Researcher: The target is ribose-5-phosphate isomerase from the Patescibacteria group.

Target sequence: MRIYMASDHAGFELKRVLAEFLRAQGNEVVDLGPEVLNSGDDYPDYMMPLAQRVVGEGGSFGIAIGGSGEGEAMAANRIQGARAAEYYGGALEVVKISREHNNANILSLGARFVDETQAKEAAALFIATPFSGEERHVRRIAKLDQ

Starting minibinder: GSSDEDEEEVRRRMRRLRRRVKERIRTAPTELQRRAYEEQYENVRQILEAGDESIMRAIVELLQDN

Predicted structure:
């Protein structure tokens, strides 16, 4: 699977750990930065290009990692065709539903709220869960891009 | 009993999931669904091959058939 990843300073270390894990699972991970920790960075500078890459390449996924993941998801969702869903470390079923019902193409994680194990479980589940393809979901999703 | 016995059960459930996904490919009613299941099959295969018990357990708990 082609997976684009980005973070801000708050998600920097979790991104590195998760990228290594996903590569070991056999995925092609493209880290869109930052390459070097910059405590003064601004998340839209990474998240909007991430969303553009995901939307521009059908069949790819994105994983965005910040402090809470909220701003990252908001920024990504400003790009038409991006469907970012957030996971906070609770029940993993929300990750499954975001794929099955909503055809989410970007998973947003908050390093302040998930540990490495939770992030790996969420990412693996996100990638392994198919979109259901049911008419009602296709119809509703199409309205997001109108 | 032991964590090894629990891991073997998890592996059996993962192989069962892989088998079910293969059947879903064969019977998918639309091209969209068929491609989604083909992608799922490859991801499930990779997870099983990697052999991380905690990851496999999370997957089967949420994606297993009822």
């Amino acid at each position: 699977m082609r997976i684009y990843m980005a973070s801000d300073h708050a998600g920097f270390e979790l991104k590195r750990v998760l990228a290594e894990f996903l590569r070991a699972q056999g995925n092609e991970v493209v880290d869109l930065g930052p390459e070097v920790l910059n405590s003064g960075d601004d998340y839209p500078d990474y998240m909007m290009p991430l969303a553009q890459r995901v939307v521009g390449e059908g069949g790819s996924f994105g994983i965005a990692i910040g402090g809470s993941g909220e701003g990252e998801a908001m920024a990504a969702n400003r790009i038409q065709g991006a469907r970012a869903a957030e996971y906070y470390g609770g029940a993993l079923e929300v990750v499954k539903i975001s794929r099955e019902h909503n055809n989410a193409n970007i998973l947003s994680l908050g390093a302040r709220f998930v540990d490495e194990t939770q992030a790996k479980e969420a990412a693996a589940l996100f990638i392994a869960t198919p979109f259901s393809g049911e008419e009602r979901h296709v119809r509703r999703i199409a309205k997001l891009d109108q | 009993g032991s964590s090894d016995e629990d891991e073997e059960e998890v592996r059996r459930r993962m192989r069962r999931l892989r088998r079910r996904v293969k059947e879903r490919i064969r019977t998918a009613p639309t091209e969209l669904q068929r491609r989604a299941y083909e992608e799922q099959y490859e991801n499930v295969r990779q997870i099983l091959e990697a052999g991380d018990e905690s990851i496999m357990r999370a997957i089967v708990e949420l994606l297993q058939d009822n």

All structures and outcomes here are model predictions, so experiments might show something different.

The first trial is S54Y, in the binder's third helix, where Ser54 grazes the target's Glu121. Is predicted binding better, worse or the same?

Modeller: Worse. Tyrosine also only grazes Glu121, so the contacts don't explain the drop. Ser54 stays.

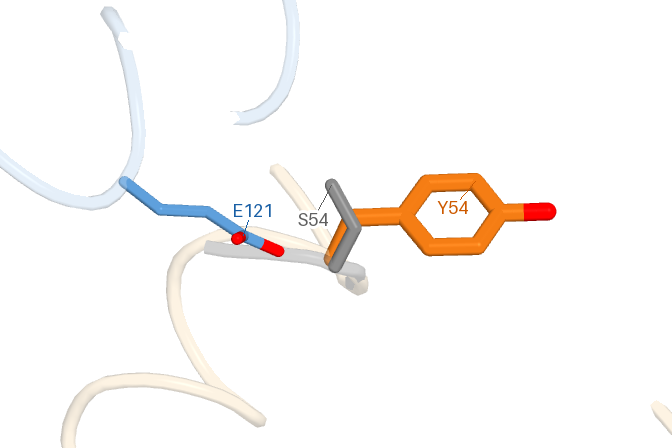
S54Y beside Glu121, with the old side chain gray, the new one orange and target residues blue. Each close-up shows one of several predicted models, with close polar atoms joined by dashes; the discussion ignores those that don't recur across predictions.

Researcher: Ile47, in the second helix, lightly touches the target's Gln25, Ala124 and Ala128. Is I47A good or bad for predicted binding?

Modeller: Very bad, with no reliable placement on the target. Isoleucine's bulk may support the binder's own helix packing, which alanine would leave hollow. We keep Ile47.

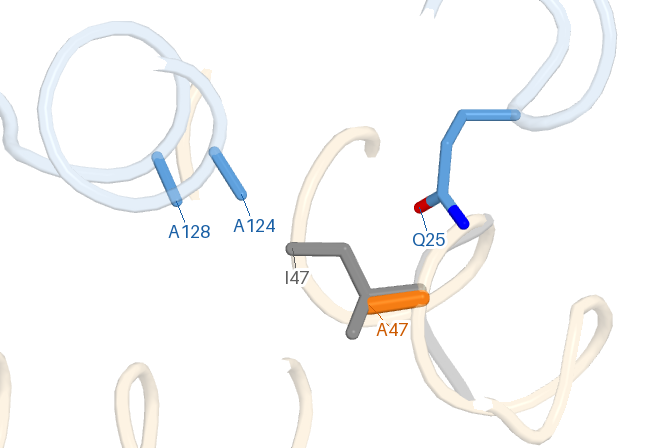
I47A overlaid on the earlier design's pose, with the target's Gln25, Ala124 and Ala128.

Researcher: Next come Q46N and A58T. Gln46 rests against the target's Gly26, and Ala58 against its Glu121. Is the prediction a stronger binder, a weaker one or no change?

Modeller: Stronger, making this the best design so far. Asn46 brushes Gln25 and Gly26, while Thr58 brushes Leu92 and Glu121. These faint contacts don't explain the gain, and neither mutation can be credited alone.

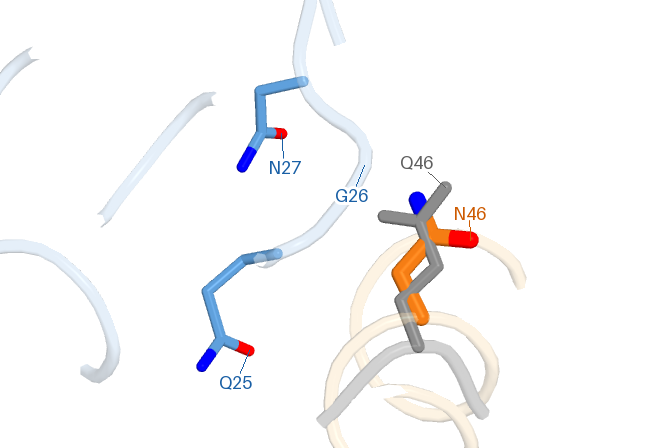
Q46N with the target's Gln25, Gly26 and Asn27.

Researcher: Tyr37 lies against the target's Pro130, and Ile59 against its Ala124 and Leu125. How do Y37P and I59M together affect modelled recognition?

Modeller: It suffers badly, and the binder finds no convincing position. Proline probably disrupts the second helix, and flexible methionine may fit less snugly than isoleucine. Either could be responsible, and both are dropped.

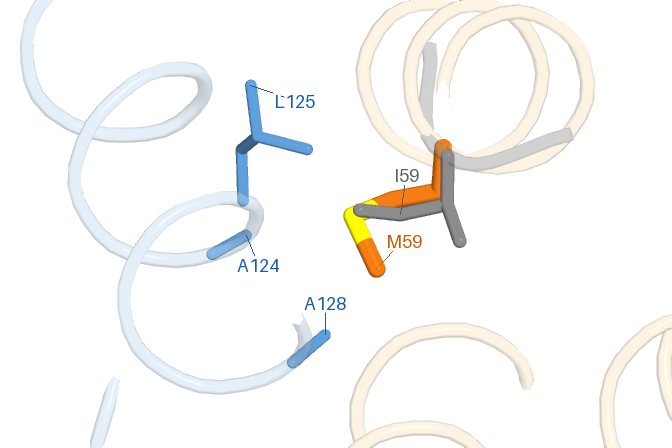
I59M with the target's Ala124, Leu125 and Ala128.

Researcher: Leu62 contacts the target's Leu92 and Leu125, with a backbone hydrogen bond to Lys96. Leu63 nestles among Lys96, Leu125, Ala128 and Thr129. Is L62I with L63V a predicted upgrade?

Modeller: No, a large downgrade, so both leucines stay. Ile62 meets Leu92, Lys96 and Leu125 without the hydrogen bond, while Val63 only skims Lys96, Leu125 and Thr129. Valine may be too short, and both replacements branch near the backbone, which suits helices less well.

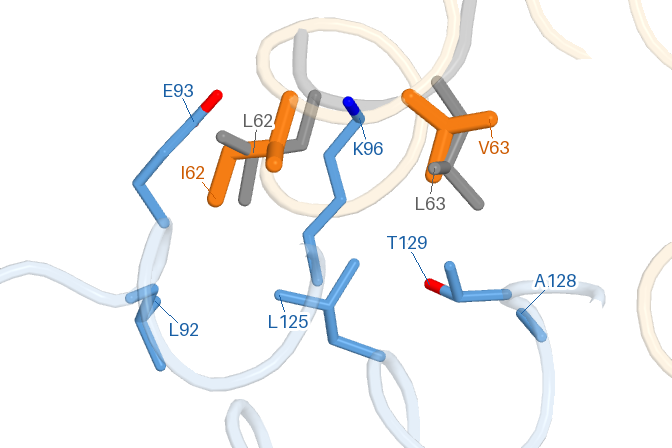
L62I and L63V with the target's Leu92, Lys96, Leu125, Ala128 and Thr129.

Researcher: Does Y37L, replacing the ring beside the target's Pro130, gain or lose predicted affinity?

Modeller: It loses a great deal. Leu37 makes no lasting target contact, and the binder's Asn43 loses Ala128, though Thr58 settles against Glu121. Aromatic rings stack well on proline, and leucine apparently cannot substitute. Tyr37 stays.

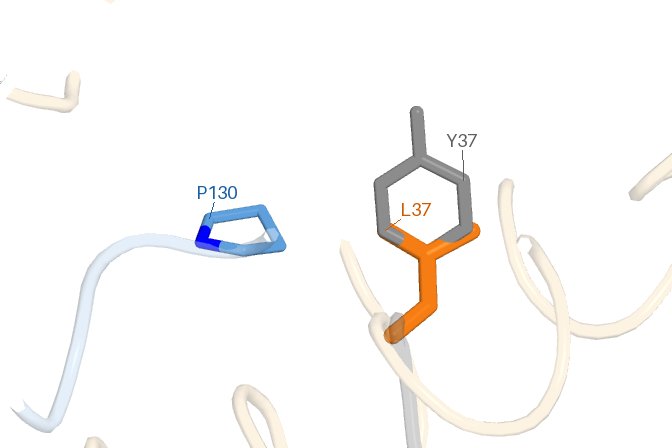
Y37L beside the target's Pro130.

Researcher: L62N changes the leucine touching the target's Leu92, Lys96 and Leu125. It comes with N66H, at the terminal residue that hydrogen-bonds to the target's Glu100. Better, worse or the same in the predictions?

Modeller: About the same, so neither is adopted. Asn62 keeps Leu125 and the backbone bond to Lys96 but loses Leu92. His66 has no steady partner, and Thr58 leans on Glu121. The lost contacts seem dispensable, unless gains offset them.

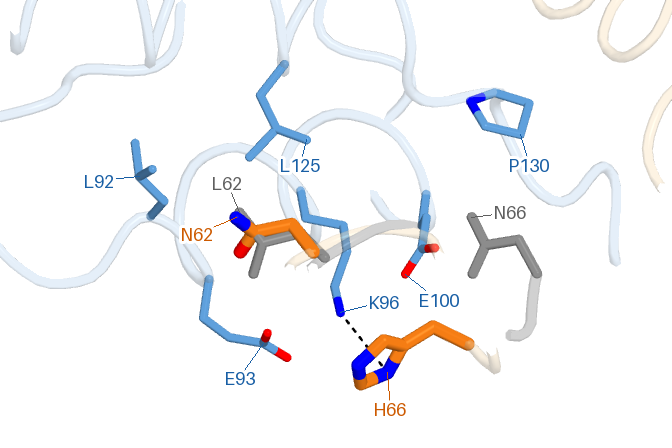
L62N and N66H with the target's Leu92, Lys96, Glu100 and Leu125.

Researcher: Leu32 sits against the target's Phe131, and Ile55 against its Phe21, Lys120 and Glu121. Is L32N with I55E good or bad for modelled binding?

Modeller: Very bad, leaving no trustworthy pose, so both are discarded. Each puts a polar group against a phenylalanine, and Glu55 may also repel Glu121. Their shares of the damage are unclear.

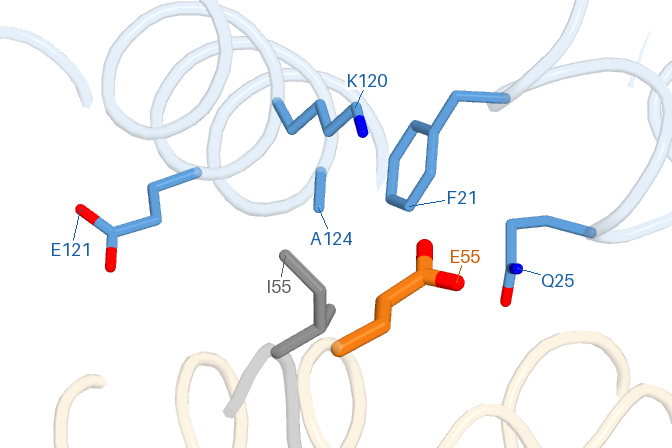
I55E with the target's Phe21, Lys120 and Glu121.

Researcher: Gln40 hydrogen-bonds to the target's Ala128 backbone and touches Pro130. Leu63 covers the patch around Leu125. Do Q40F and L63D predict a stronger binder, a weaker one or no change?

Modeller: Much weaker, with no dependable docking. Phenylalanine's ring cannot make that hydrogen bond, and aspartate would bury charge in a largely nonpolar patch. Either could explain it, and neither is kept.

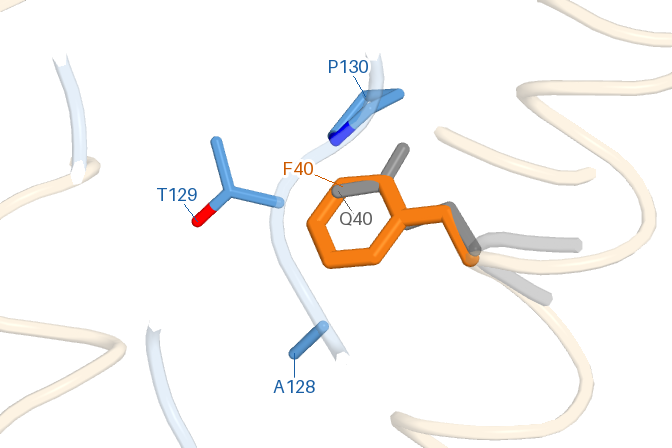
Q40F with the target's Ala128, Thr129 and Pro130.

Researcher: How does L63M alone affect predicted recognition, given leucine's contacts with the target's Lys96, Leu125, Ala128 and Thr129?

Modeller: It suffers, so Leu63 stays. Methionine keeps only Ala128 and Thr129. Although Thr58 presses against Glu121, Ile59 loses Ala124 and Asn66 loses its bond to Glu100. Leucine's forked shape seems to matter beyond being hydrophobic.

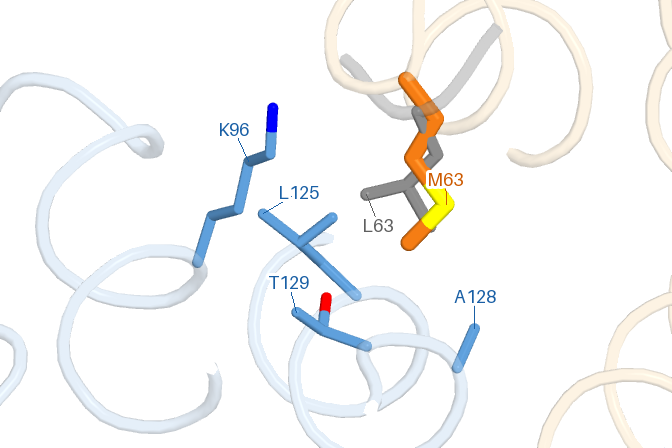
L63M with the target's Lys96, Leu125, Ala128 and Thr129.

Researcher: Q40E alters the glutamine that touches the target's Pro130 and bonds to its Ala128 backbone. Is that an expected upgrade?

Modeller: No, a steep downgrade, and the binder's placement becomes uncertain. Glutamate has nearly the same shape but is charged and cannot donate a hydrogen bond. That suggests Gln40, which we keep, donates to the backbone carbonyl.

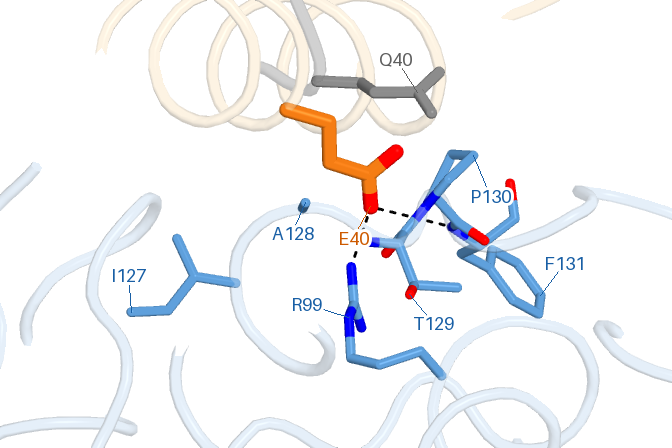
Q40E with the target's Arg99, Ala128, Thr129 and Pro130.

Researcher: Glu39 touches the target's Met1, while Leu62 meets its Leu92, Lys96 and Leu125. Does E39Q with L62Y gain or lose predicted affinity?

Modeller: It gains, and both join the best design so far. Gln39 keeps Met1, adds Phe61 and hydrogen-bonds to the Gly59 backbone. Tyr62 keeps leucine's contacts and reaches Glu93. A neutral donor and a broader ring could each help, but the pairing hides which matters.

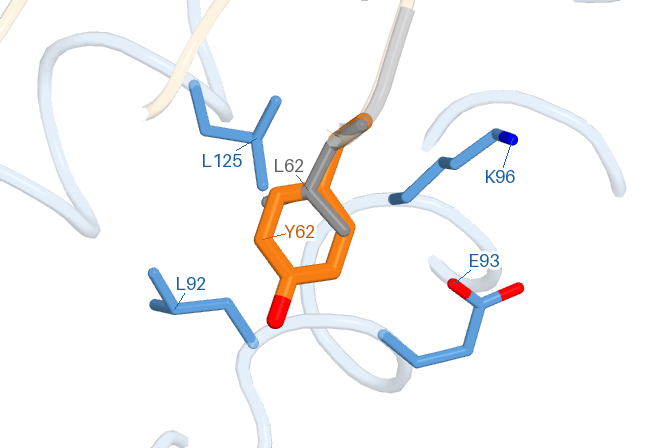
L62Y with the target's Leu92, Glu93, Lys96 and Leu125.

Researcher: Gln33 hydrogen-bonds to the target's Ser132 backbone, and Ile55 now contacts its Phe21, Lys120, Glu121 and Ala124. With Q33K and I55W, is predicted binding better, worse or the same?

Modeller: Far worse, so both are rejected. Lys33 trades the hydrogen bond for contact with Ser132 and Gly133 and a salt bridge to Glu134. Trp55 retains only Phe21, while Ile59 picks up Ala128. Tryptophan may be too bulky, though lysine could share the blame.

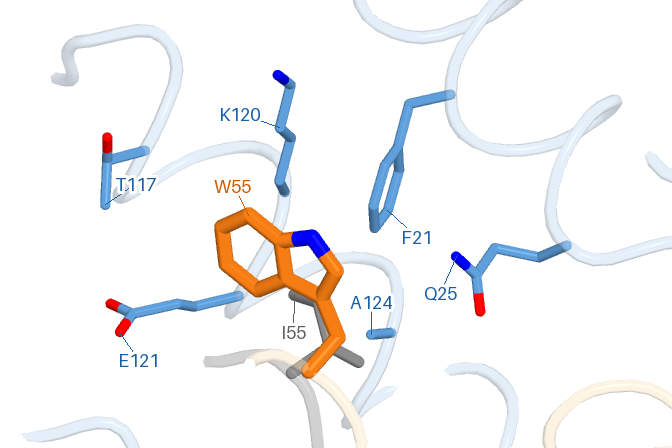
I55W with the target's Phe21, Lys120, Glu121 and Ala124.

Researcher: Asn43 lies against the target's Ile127 and Ala128, hydrogen-bonding to the Ile127 backbone. Is N43A good or bad for predicted binding?

Modeller: Good, and it is carried forward. Alanine loses the bond but keeps both contacts. The binder's Glu42 now touches Met1 and bonds to its backbone, and Asn66 bonds to Lys96. A small, helix-favoring residue probably lets the binder seat better.

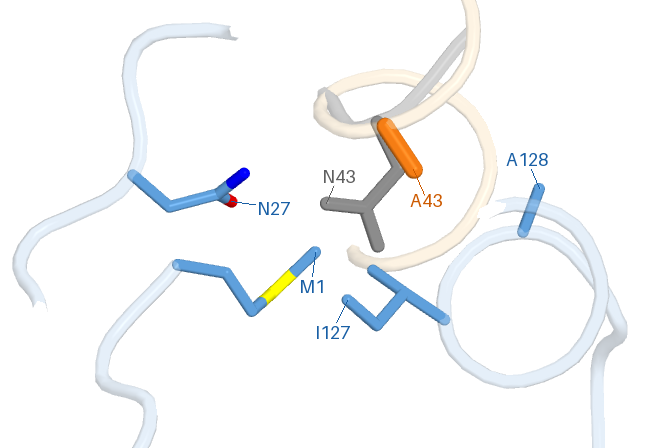
N43A with the target's Met1, Asn27, Ile127 and Ala128.

Researcher: Q40R replaces the glutamine at the target's Ala128 backbone and Pro130. Is the modelled binder stronger, weaker or unchanged?

Modeller: Much weaker, so Gln40 remains. Arginine touches Pro130 but misses the hydrogen bond, and Asn66 loses its bond to Lys96. Arginine can donate, so length and neutrality probably matter too.

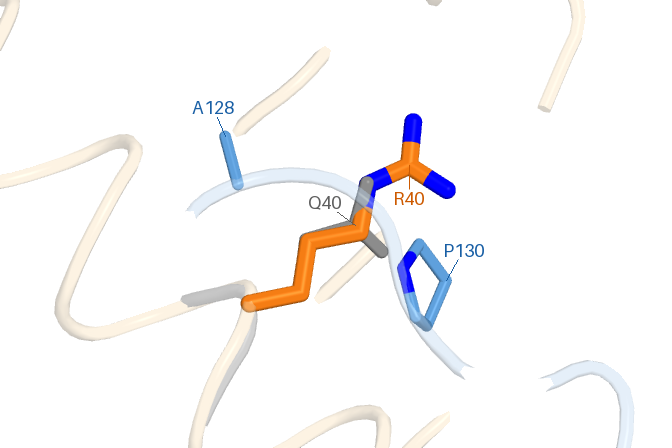
Q40R with the target's Ala128 and Pro130.

Researcher: Ala50 touches the target's Gln25, and Leu63 still meets its Lys96, Leu125, Ala128 and Thr129. What do A50N and L63I do to predicted recognition?

Modeller: It suffers, and neither is kept. Asn50 holds on to Gln25 and adds a backbone hydrogen bond with it, but Ile63 loses Lys96 and Thr129. That fits a preference for leucine's shape, although asparagine may also contribute.

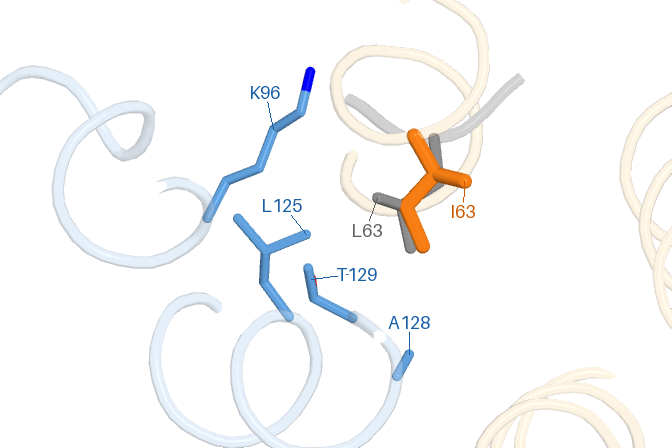
L63I with the target's Lys96, Leu125, Ala128 and Thr129.

Researcher: Which design comes out best overall?

Modeller: The one carrying E39Q, N43A, Q46N, A58T and L62Y. It has a confidently modelled interface and is predicted to bind far better than the start.

Final sequence: GSSDEDEEEVRRRMRRLRRRVKERIRTAPTELQRRAYEQQYEAVRNILEAGDESIMRTIVEYLQDN

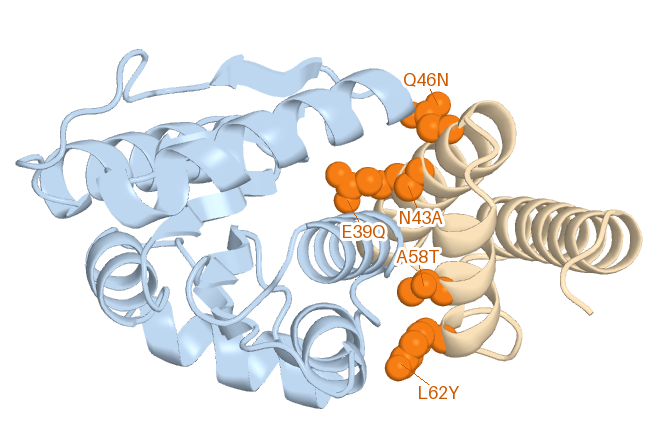
The final complex, with the target pale blue, the binder pale orange and side chains that differ from the start as orange spheres.

Researcher: What does this target want from a binder?

Modeller: The predictions favor two helices covering the target's stretch from Lys120 to Ser132. On the binder's second helix, single mutations support an aromatic Tyr37 against Pro130, a neutral Gln40 bonding to the Ala128 backbone, a small Ala43 against Ile127 and Ala128, and a bulky Ile47. On the third, they support Leu63 in the patch around Leu125.

Paired mutations suggest, less firmly, keeping hydrophobic Leu32, Ile55 and Ile59 and hydrogen-bonding Gln33, and choosing Gln39 and Tyr62, though position 62 looks fairly tolerant. The predictions favor avoiding charge at 40, other shapes at 63 and tyrosine at 54, and probably also proline within the helix and charge or great bulk at 55.